# Tuning a nanobody against a Trm112p-like protein

The target is a Trm112p-like protein, or possibly one domain of it, with this sequence: MINKDLLEIVACPETLQPLTEADGALIARVNAAIAGRTLTNVGGERVTEPIEGGLLREDGQIVYPIRDGIPVLLVDEGIAVPAA

Its binding site combines a helical stretch near the N-terminus with neighboring loops, offering hydrophobic side chains, exposed backbone and several acidic residues.

The starting binder is a 126-residue nanobody: EVQLVESGGGLVQPGGSLRLSCAASGRTSSINIMAWYRQAPGKGRELVAGINSRGTTRYADSVKGRFTISRDNAKNTLYLQMNSLRPEDTAVYYCVAQSVIRDSSGYRPKGTVSYWGQGTLVTVSS

Here is the predicted structure of the unmutated complex.
Amino acid sequence: MINKDLLEIVACPETLQPLTEADGALIARVNAAIAGRTLTNVGGERVTEPIEGGLLREDGQIVYPIRDGIPVLLVDEGIAVPAA
Amino acid sequence: EVQLVESGGGLVQPGGSLRLSCAASGRTSSINIMAWYRQAPGKGRELVAGINSRGTTRYADSVKGRFTISRDNAKNTLYLQMNSLRPEDTAVYYCVAQSVIRDSSGYRPKGTVSYWGQGTLVTVSS
Repeated sequence: MINKDLLEIVACPETLQPLTEADGALIARVNAAIAGRTLTNVGGERVTEPIEGGLLREDGQIVYPIRDGIPVLLVDEGIAVPAA
Repeated sequence: EVQLVESGGGLVQPGGSLRLSCAASGRTSSINIMAWYRQAPGKGRELVAGINSRGTTRYADSVKGRFTISRDNAKNTLYLQMNSLRPEDTAVYYCVAQSVIRDSSGYRPKGTVSYWGQGTLVTVSS
């Protein structure tokens, strides 16, 4: 669970755009791509562990994972939003 | 471990200028974003300006062209130059740092956490 005050200051480390909590449909699409072994992050690393949640960038292009209740707001860990 | 101390607030007339400073100490090498937020009486906190480690900046629309954020990495100090101040700029201004958390080995990034200063009051009034 993300503290509400933490969400107010959570911004993309690359563009400084605001982030909002990704909905369950987006998380399911990301996790399906992880299971299919077709997903690499911005840093070029394969994403092998499912994510429990994510923070969607304002432009809708990048989601940052939440792992163990901690937002992973690192440019290289960003995930391009898979097509619906 | 990151401590943030703001300074430079005060009373200024409309149209005047102030420069806010925020000295960062502690594990400052782990900071990936620094920003200024403000909170006016009876309102929520709002982003004023942010800067990342590569120098990319973002401004609230209400301050574009009047405020400039900058950072002196050698001094670990964040600045906000505020020009053409208006009464609606009256607020407590907070320095904020978003910092990388690493695993138990200290080598692998794990996520991020945010640290806040105590705030500095800016009053714009004749």

Residues are numbered sequentially along each chain, without an antibody numbering scheme. Every structure and outcome here is computed rather than measured, so read each effect on binding as a prediction. Each variant is built from and compared with the current lead, initially the starting design.

## 1. I33D

Would I33D, in CDR1, make the binder better?

Result: Probably not; it looks worse. The binder's Ile33 rests against the target's Ala11, Pro13 and Leu16. With aspartate there, no reliable binding pose emerges, plausibly because a charged group is costly to bury against this nonpolar patch.

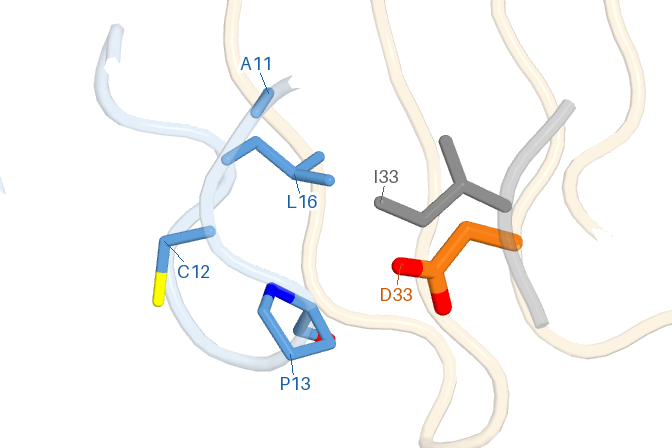
I33D beside target Ala11, Pro13 and Leu16, with the old side chain gray, the new one orange and target residues blue. Here and below, any dashes link polar atoms that lie close in one sampled model; only those that persist from model to model count as bonds in the text.

## 2. I33Y, I101M and T112V

How does predicted affinity change with I33Y plus the CDR3 mutations I101M and T112V?

Result: Predicted affinity falls. Besides replacing Ile33, this variant changes Ile101, which meets target Ile70, and Thr112, which hydrogen-bonds to the backbone of target Pro71 and touches Leu73. The pose becomes uncertain. Tyrosine's bulk or valine's lack of a hydroxyl could matter, but the effects cannot be separated.

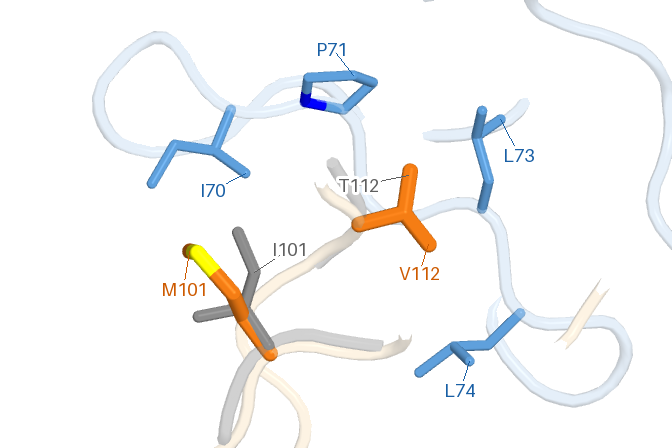
T112V and I101M with target Ile70, Pro71 and Leu73.

## 3. I33M, N52Q and Q98Y

Do I33M, N52Q and Q98Y improve complementarity with the target?

Result: No, predicted binding worsens sharply. In the current lead, Asn52 of CDR2 hydrogen-bonds to the backbone of target Pro13 and Glu14, while Gln98 of CDR3 lies against target Leu73. The variant finds no convincing placement. Longer or bulkier side chains at all three positions may disrupt a close fit.

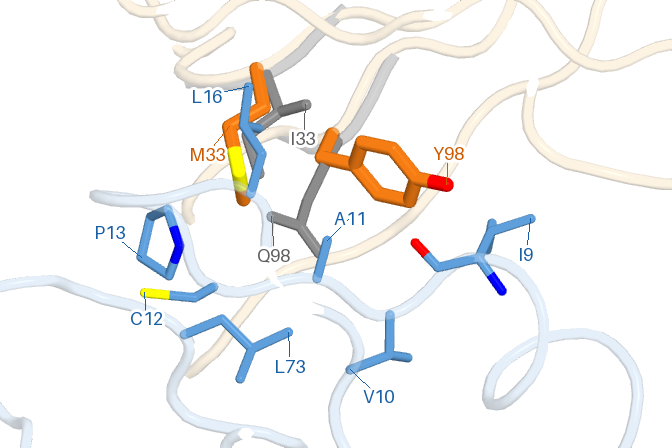
I33M and Q98Y, overlaid on the current lead's pose, with target Ala11, Pro13, Leu16 and Leu73.

## 4. R58H

Does R58H, in CDR2, leave affinity intact?

Result: No, predicted affinity drops. The binder's Arg58 lies along target Leu16 and Gln17 and forms a salt bridge with the target's own Glu58. Histidine, shorter and mostly neutral, probably cannot do both jobs, although its contacts cannot be modeled reliably.

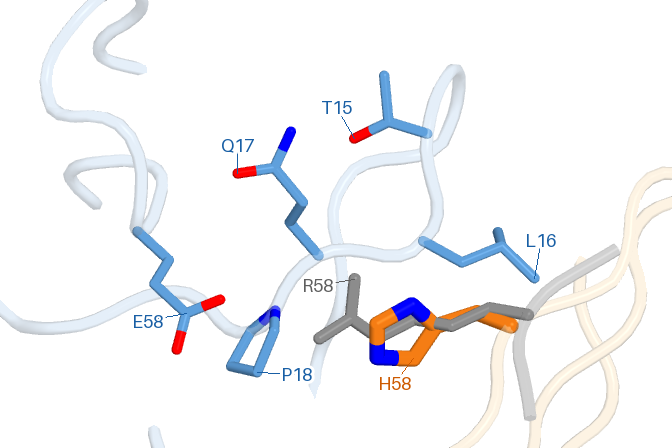
R58H with target Leu16, Gln17 and Glu58.

## 5. N32D

Would N32D, in CDR1, make a better binder?

Result: Probably not; it looks unchanged. The binder's Asn32 hydrogen-bonds to the backbone of target Leu73, whereas aspartate only grazes target Pro13. Meanwhile, binder Val96 gains contact with target Ile9. The lost bond may be worth little, or the new packing may offset it.

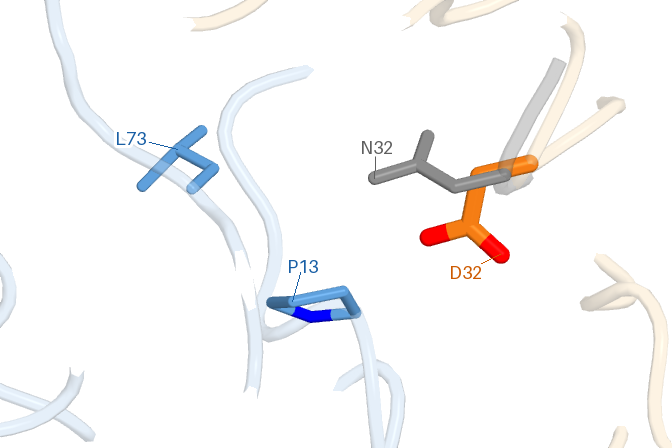
N32D with target Pro13 and Leu73.

## 6. P109A

What happens to predicted affinity with P109A, in CDR3?

Result: It holds steady. Alanine contacts target Leu74, as proline does, suggesting that a small nonpolar side chain suffices without the rigid ring. The current lead keeps Pro109.

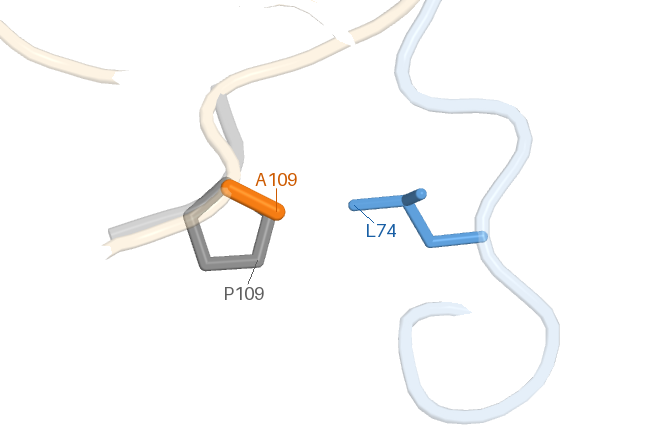
P109A with target Leu74.

## 7. G50D, T56P and T112S

Do G50D and T56P in CDR2, together with T112S, improve the fit?

Result: No, predicted binding is far worse. The binder's Gly50 and Thr56 both brush target Leu16, and the variant has no dependable pose. Aspartate may bring charge too near that leucine, proline may distort CDR2, and serine lacks the methyl group that may help Thr112 meet target Leu73.

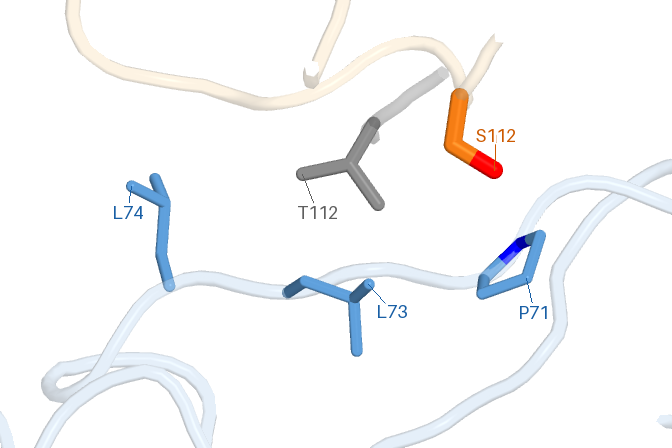
T112S with target Pro71, Leu73 and Leu74.

## 8. P109S, T112E and V113I

Does affinity survive the CDR3 mutations P109S, T112E and V113I?

Result: No, predicted affinity drops steeply. Binder Pro109 and Thr112 cover target Leu74 and Leu73 respectively, while Val113 makes no lasting contact. The variant's placement is unresolved. Glutamate seems poorly suited to this nonpolar stretch, but it is not tested alone.

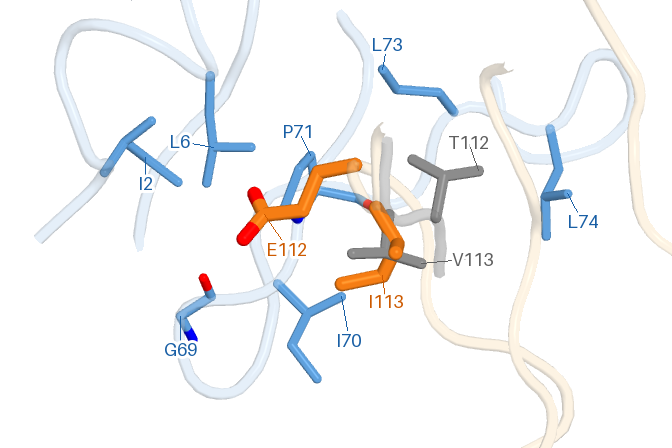
T112E and V113I, overlaid on the current lead's pose, with target Ile70, Pro71 and Leu73.

## 9. G111R

Would G111R, in CDR3, improve the binder?

Result: Probably not; it looks about the same. Glycine skims target Ile70, Pro71 and Val72, while arginine settles against Ile70 and the pose shifts. Binder Val100 gains contact with target Leu73, but framework Tyr37 loses its hydrogen bond to the backbone of target Glu8, and binder Arg58 leaves target Gln17. Gains and losses appear to cancel.

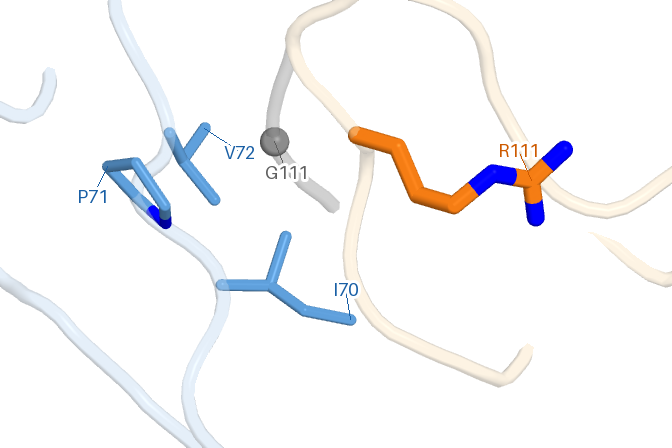
G111R with target Ile70, Pro71 and Val72.

## 10. N52S, Q98H and T112F

How does predicted affinity respond to N52S, Q98H and T112F?

Result: It falls. No trustworthy pose remains to inspect. Serine may be too short to reproduce Asn52's bonds to the target backbone, while rings at binder positions 98 and 112 may crowd target Leu73, which both original residues touch.

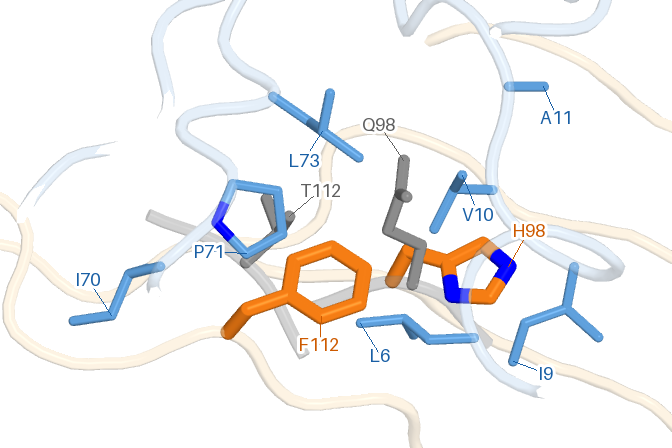
T112F and Q98H with target Val10, Pro71 and Leu73.

## 11. T112Q

Does T112Q alone improve complementarity?

Result: No, predicted binding worsens. Binder Thr112 hydrogen-bonds to the backbone of target Pro71 through both its own backbone and its hydroxyl, while nestling against Leu73. Glutamine leaves the pose in doubt. It is also polar, but its longer reach probably does not suit such closely spaced backbones.

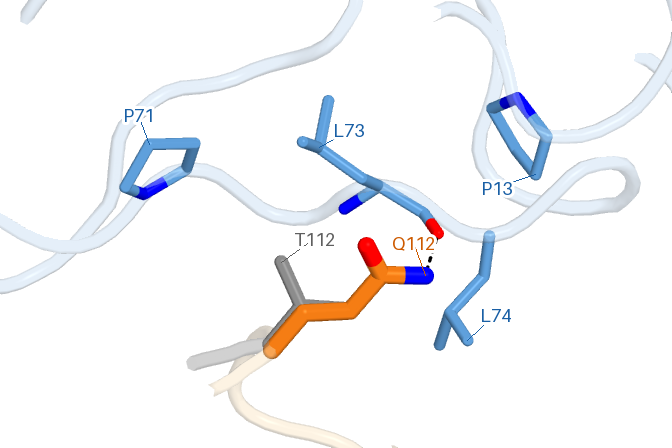
T112Q with target Pro71, Leu73 and Leu74.

## 12. G111I

Does G111I leave affinity intact?

Result: Yes, predicted affinity is about the same. Like arginine, isoleucine turns glycine's glancing contact into packing against target Ile70. Binder Ser114 gains a hydrogen bond to the backbone of target Ile9, but Tyr37 loses its bond to target Glu8 and Pro109 leaves target Leu74. With no clear gain, the starting design remains the current lead.

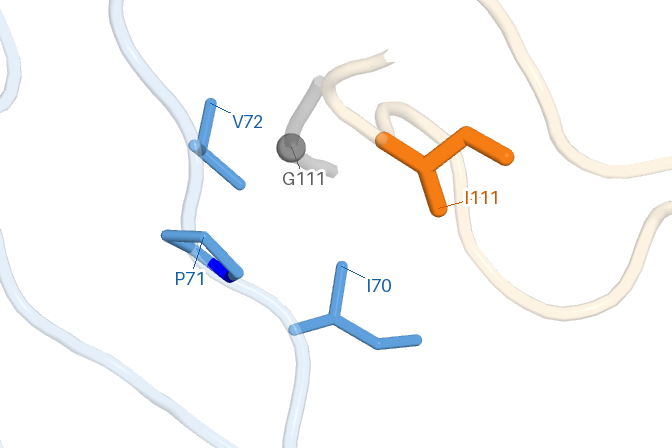
G111I with target Ile70, Pro71 and Val72.

## 13. S53T, V100T and S114L

Would S53T in CDR2, with V100T and S114L in CDR3, make the binder better?

Result: Probably, yes, and by a large margin. Where binder Ser114 touches only target Ile9, leucine spans Leu6 and Ile9 on the helix. Thr100 keeps valine's contact with target Leu74, and position 53 has no stable contact before or after.

Elsewhere, binder Gln98 gains packing against target Val10, and Arg102 meets target Leu74 and forms a salt bridge with Glu77. The binder loses Tyr37's bond to target Glu8, Arg58's contact with target Gln17 and Pro109's with target Leu74. Better coverage of the hydrophobic helix is a plausible explanation, though no mutation is isolated. All three carry forward into the new lead.

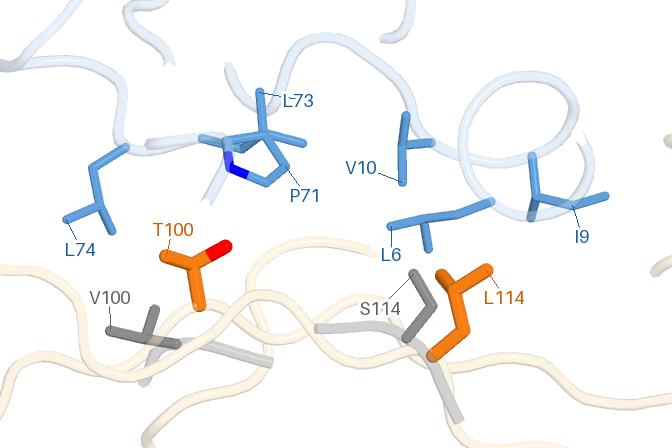
S114L and V100T with target Leu6, Ile9 and Leu74.

## 14. R58F, Q98Y and R108L

What do R58F, Q98Y and R108L do to predicted affinity?

Result: It falls a long way. In the current lead, Arg58 touches target Leu16, and Gln98 meets target Val10 and hydrogen-bonds to the backbone of Ala11. Arg108, in CDR3, forms salt bridges with target Glu49 and Asp68, despite the target's nearby Arg67. The variant cannot be placed with confidence; lost polar interactions and added aromatic bulk may both contribute.

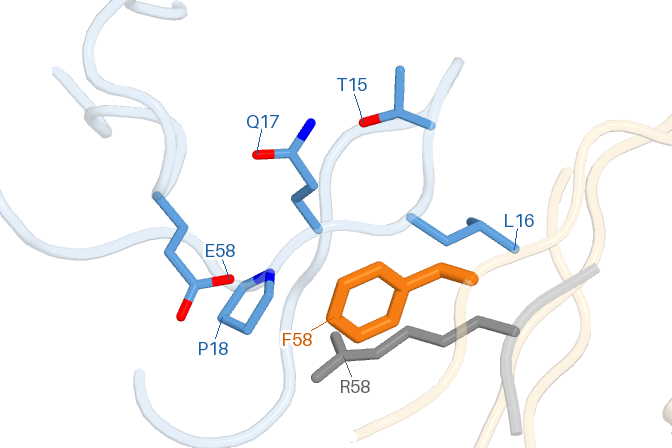
R58F with target Leu16, Pro18 and Glu58.

## 15. N32E

Does N32E improve complementarity at the interface?

Result: Yes, predicted binding improves. In the current lead, Asn32 only skirts target Pro13, Leu73 and Leu74. Glutamate packs against Leu74, perhaps thanks to its extra methylene group. Binder Pro109 also returns to that leucine, and Thr112 gains hydrogen bonds to the backbone of target Pro71 and Leu73, while Arg102 loses its contacts with target Leu74 and Glu77. N32E is carried forward.

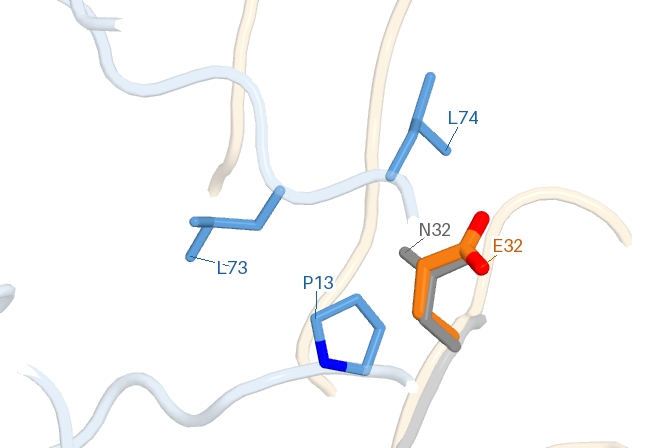
N32E with target Pro13, Leu73 and Leu74.

## 16. R108K

Does R108K preserve affinity?

Result: Yes, predicted affinity is essentially intact. Binder Arg108 forms a salt bridge with target Glu49, whereas lysine keeps the charge but finds no steady partner. The bridge may contribute little, as is common for charge pairs exposed to water. The current lead keeps arginine.

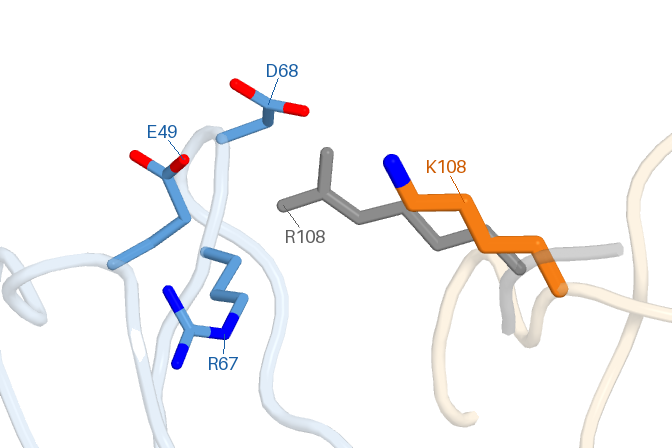
R108K with target Glu49, Arg67 and Asp68.

## 17. R108F

Would R108F make the binder better?

Result: Probably not; it looks unchanged. Phenylalanine gives up both the charge and the bridge to target Glu49 and makes no lasting contact, again suggesting that the bridge is dispensable. The mutation is not kept.

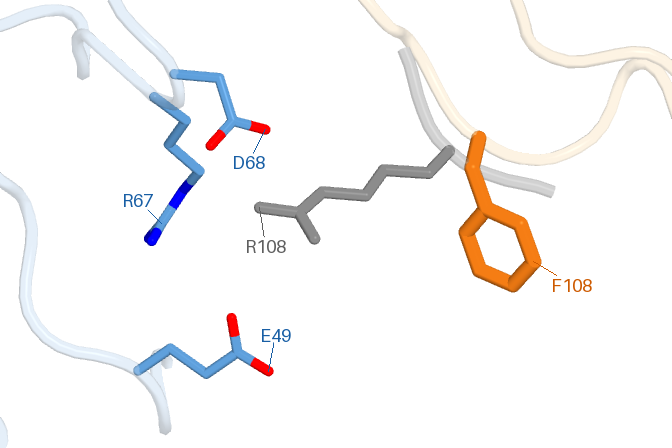
R108F with target Glu49, Arg67 and Asp68.

## What this target wants from a binder

The best design carries N32E, S53T, V100T and S114L. Its interface is modeled with confidence, and it is predicted to bind far better than the start.

Final sequence: EVQLVESGGGLVQPGGSLRLSCAASGRTSSIEIMAWYRQAPGKGRELVAGINTRGTTRYADSVKGRFTISRDNAKNTLYLQMNSLRPEDTAVYYCVAQSTIRDSSGYRPKGTVLYWGQGTLVTVSS

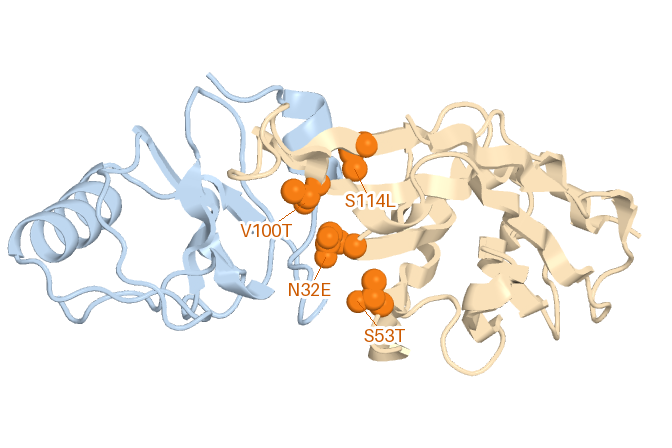
The final complex, with the target pale blue, the binder pale orange and side chains that differ from the start as orange spheres.

The predictions favor hydrophobic coverage of the target's helix and adjoining loop. Binder Leu114 covers target Leu6, Ile9 and Val10, with framework Tyr37 and Trp116 also against Ile9. Binder Ile33 fits target Ala11, Pro13 and Leu16, and the long Arg58 lies along Leu16 and Pro18. Around target Leu74 sit binder Thr100, Pro109 and Glu32, whose reach appears helpful.

They also favor polar side chains sized to meet the target's backbone: Asn52 at target Pro13 and Glu14, Gln98 at Ala11, and Thr112 at Pro71 and Leu73. Every variant that replaces one of these fares worse, although only Thr112 is tested alone.

Binder positions 108, 109 and 111 tolerate the single mutations tried, without clear benefit. The predictions argue against aspartate at 33, histidine at 58 and glutamine at 112 and, less certainly because other mutations accompany them, against bulkier residues at 33 and rings at 98.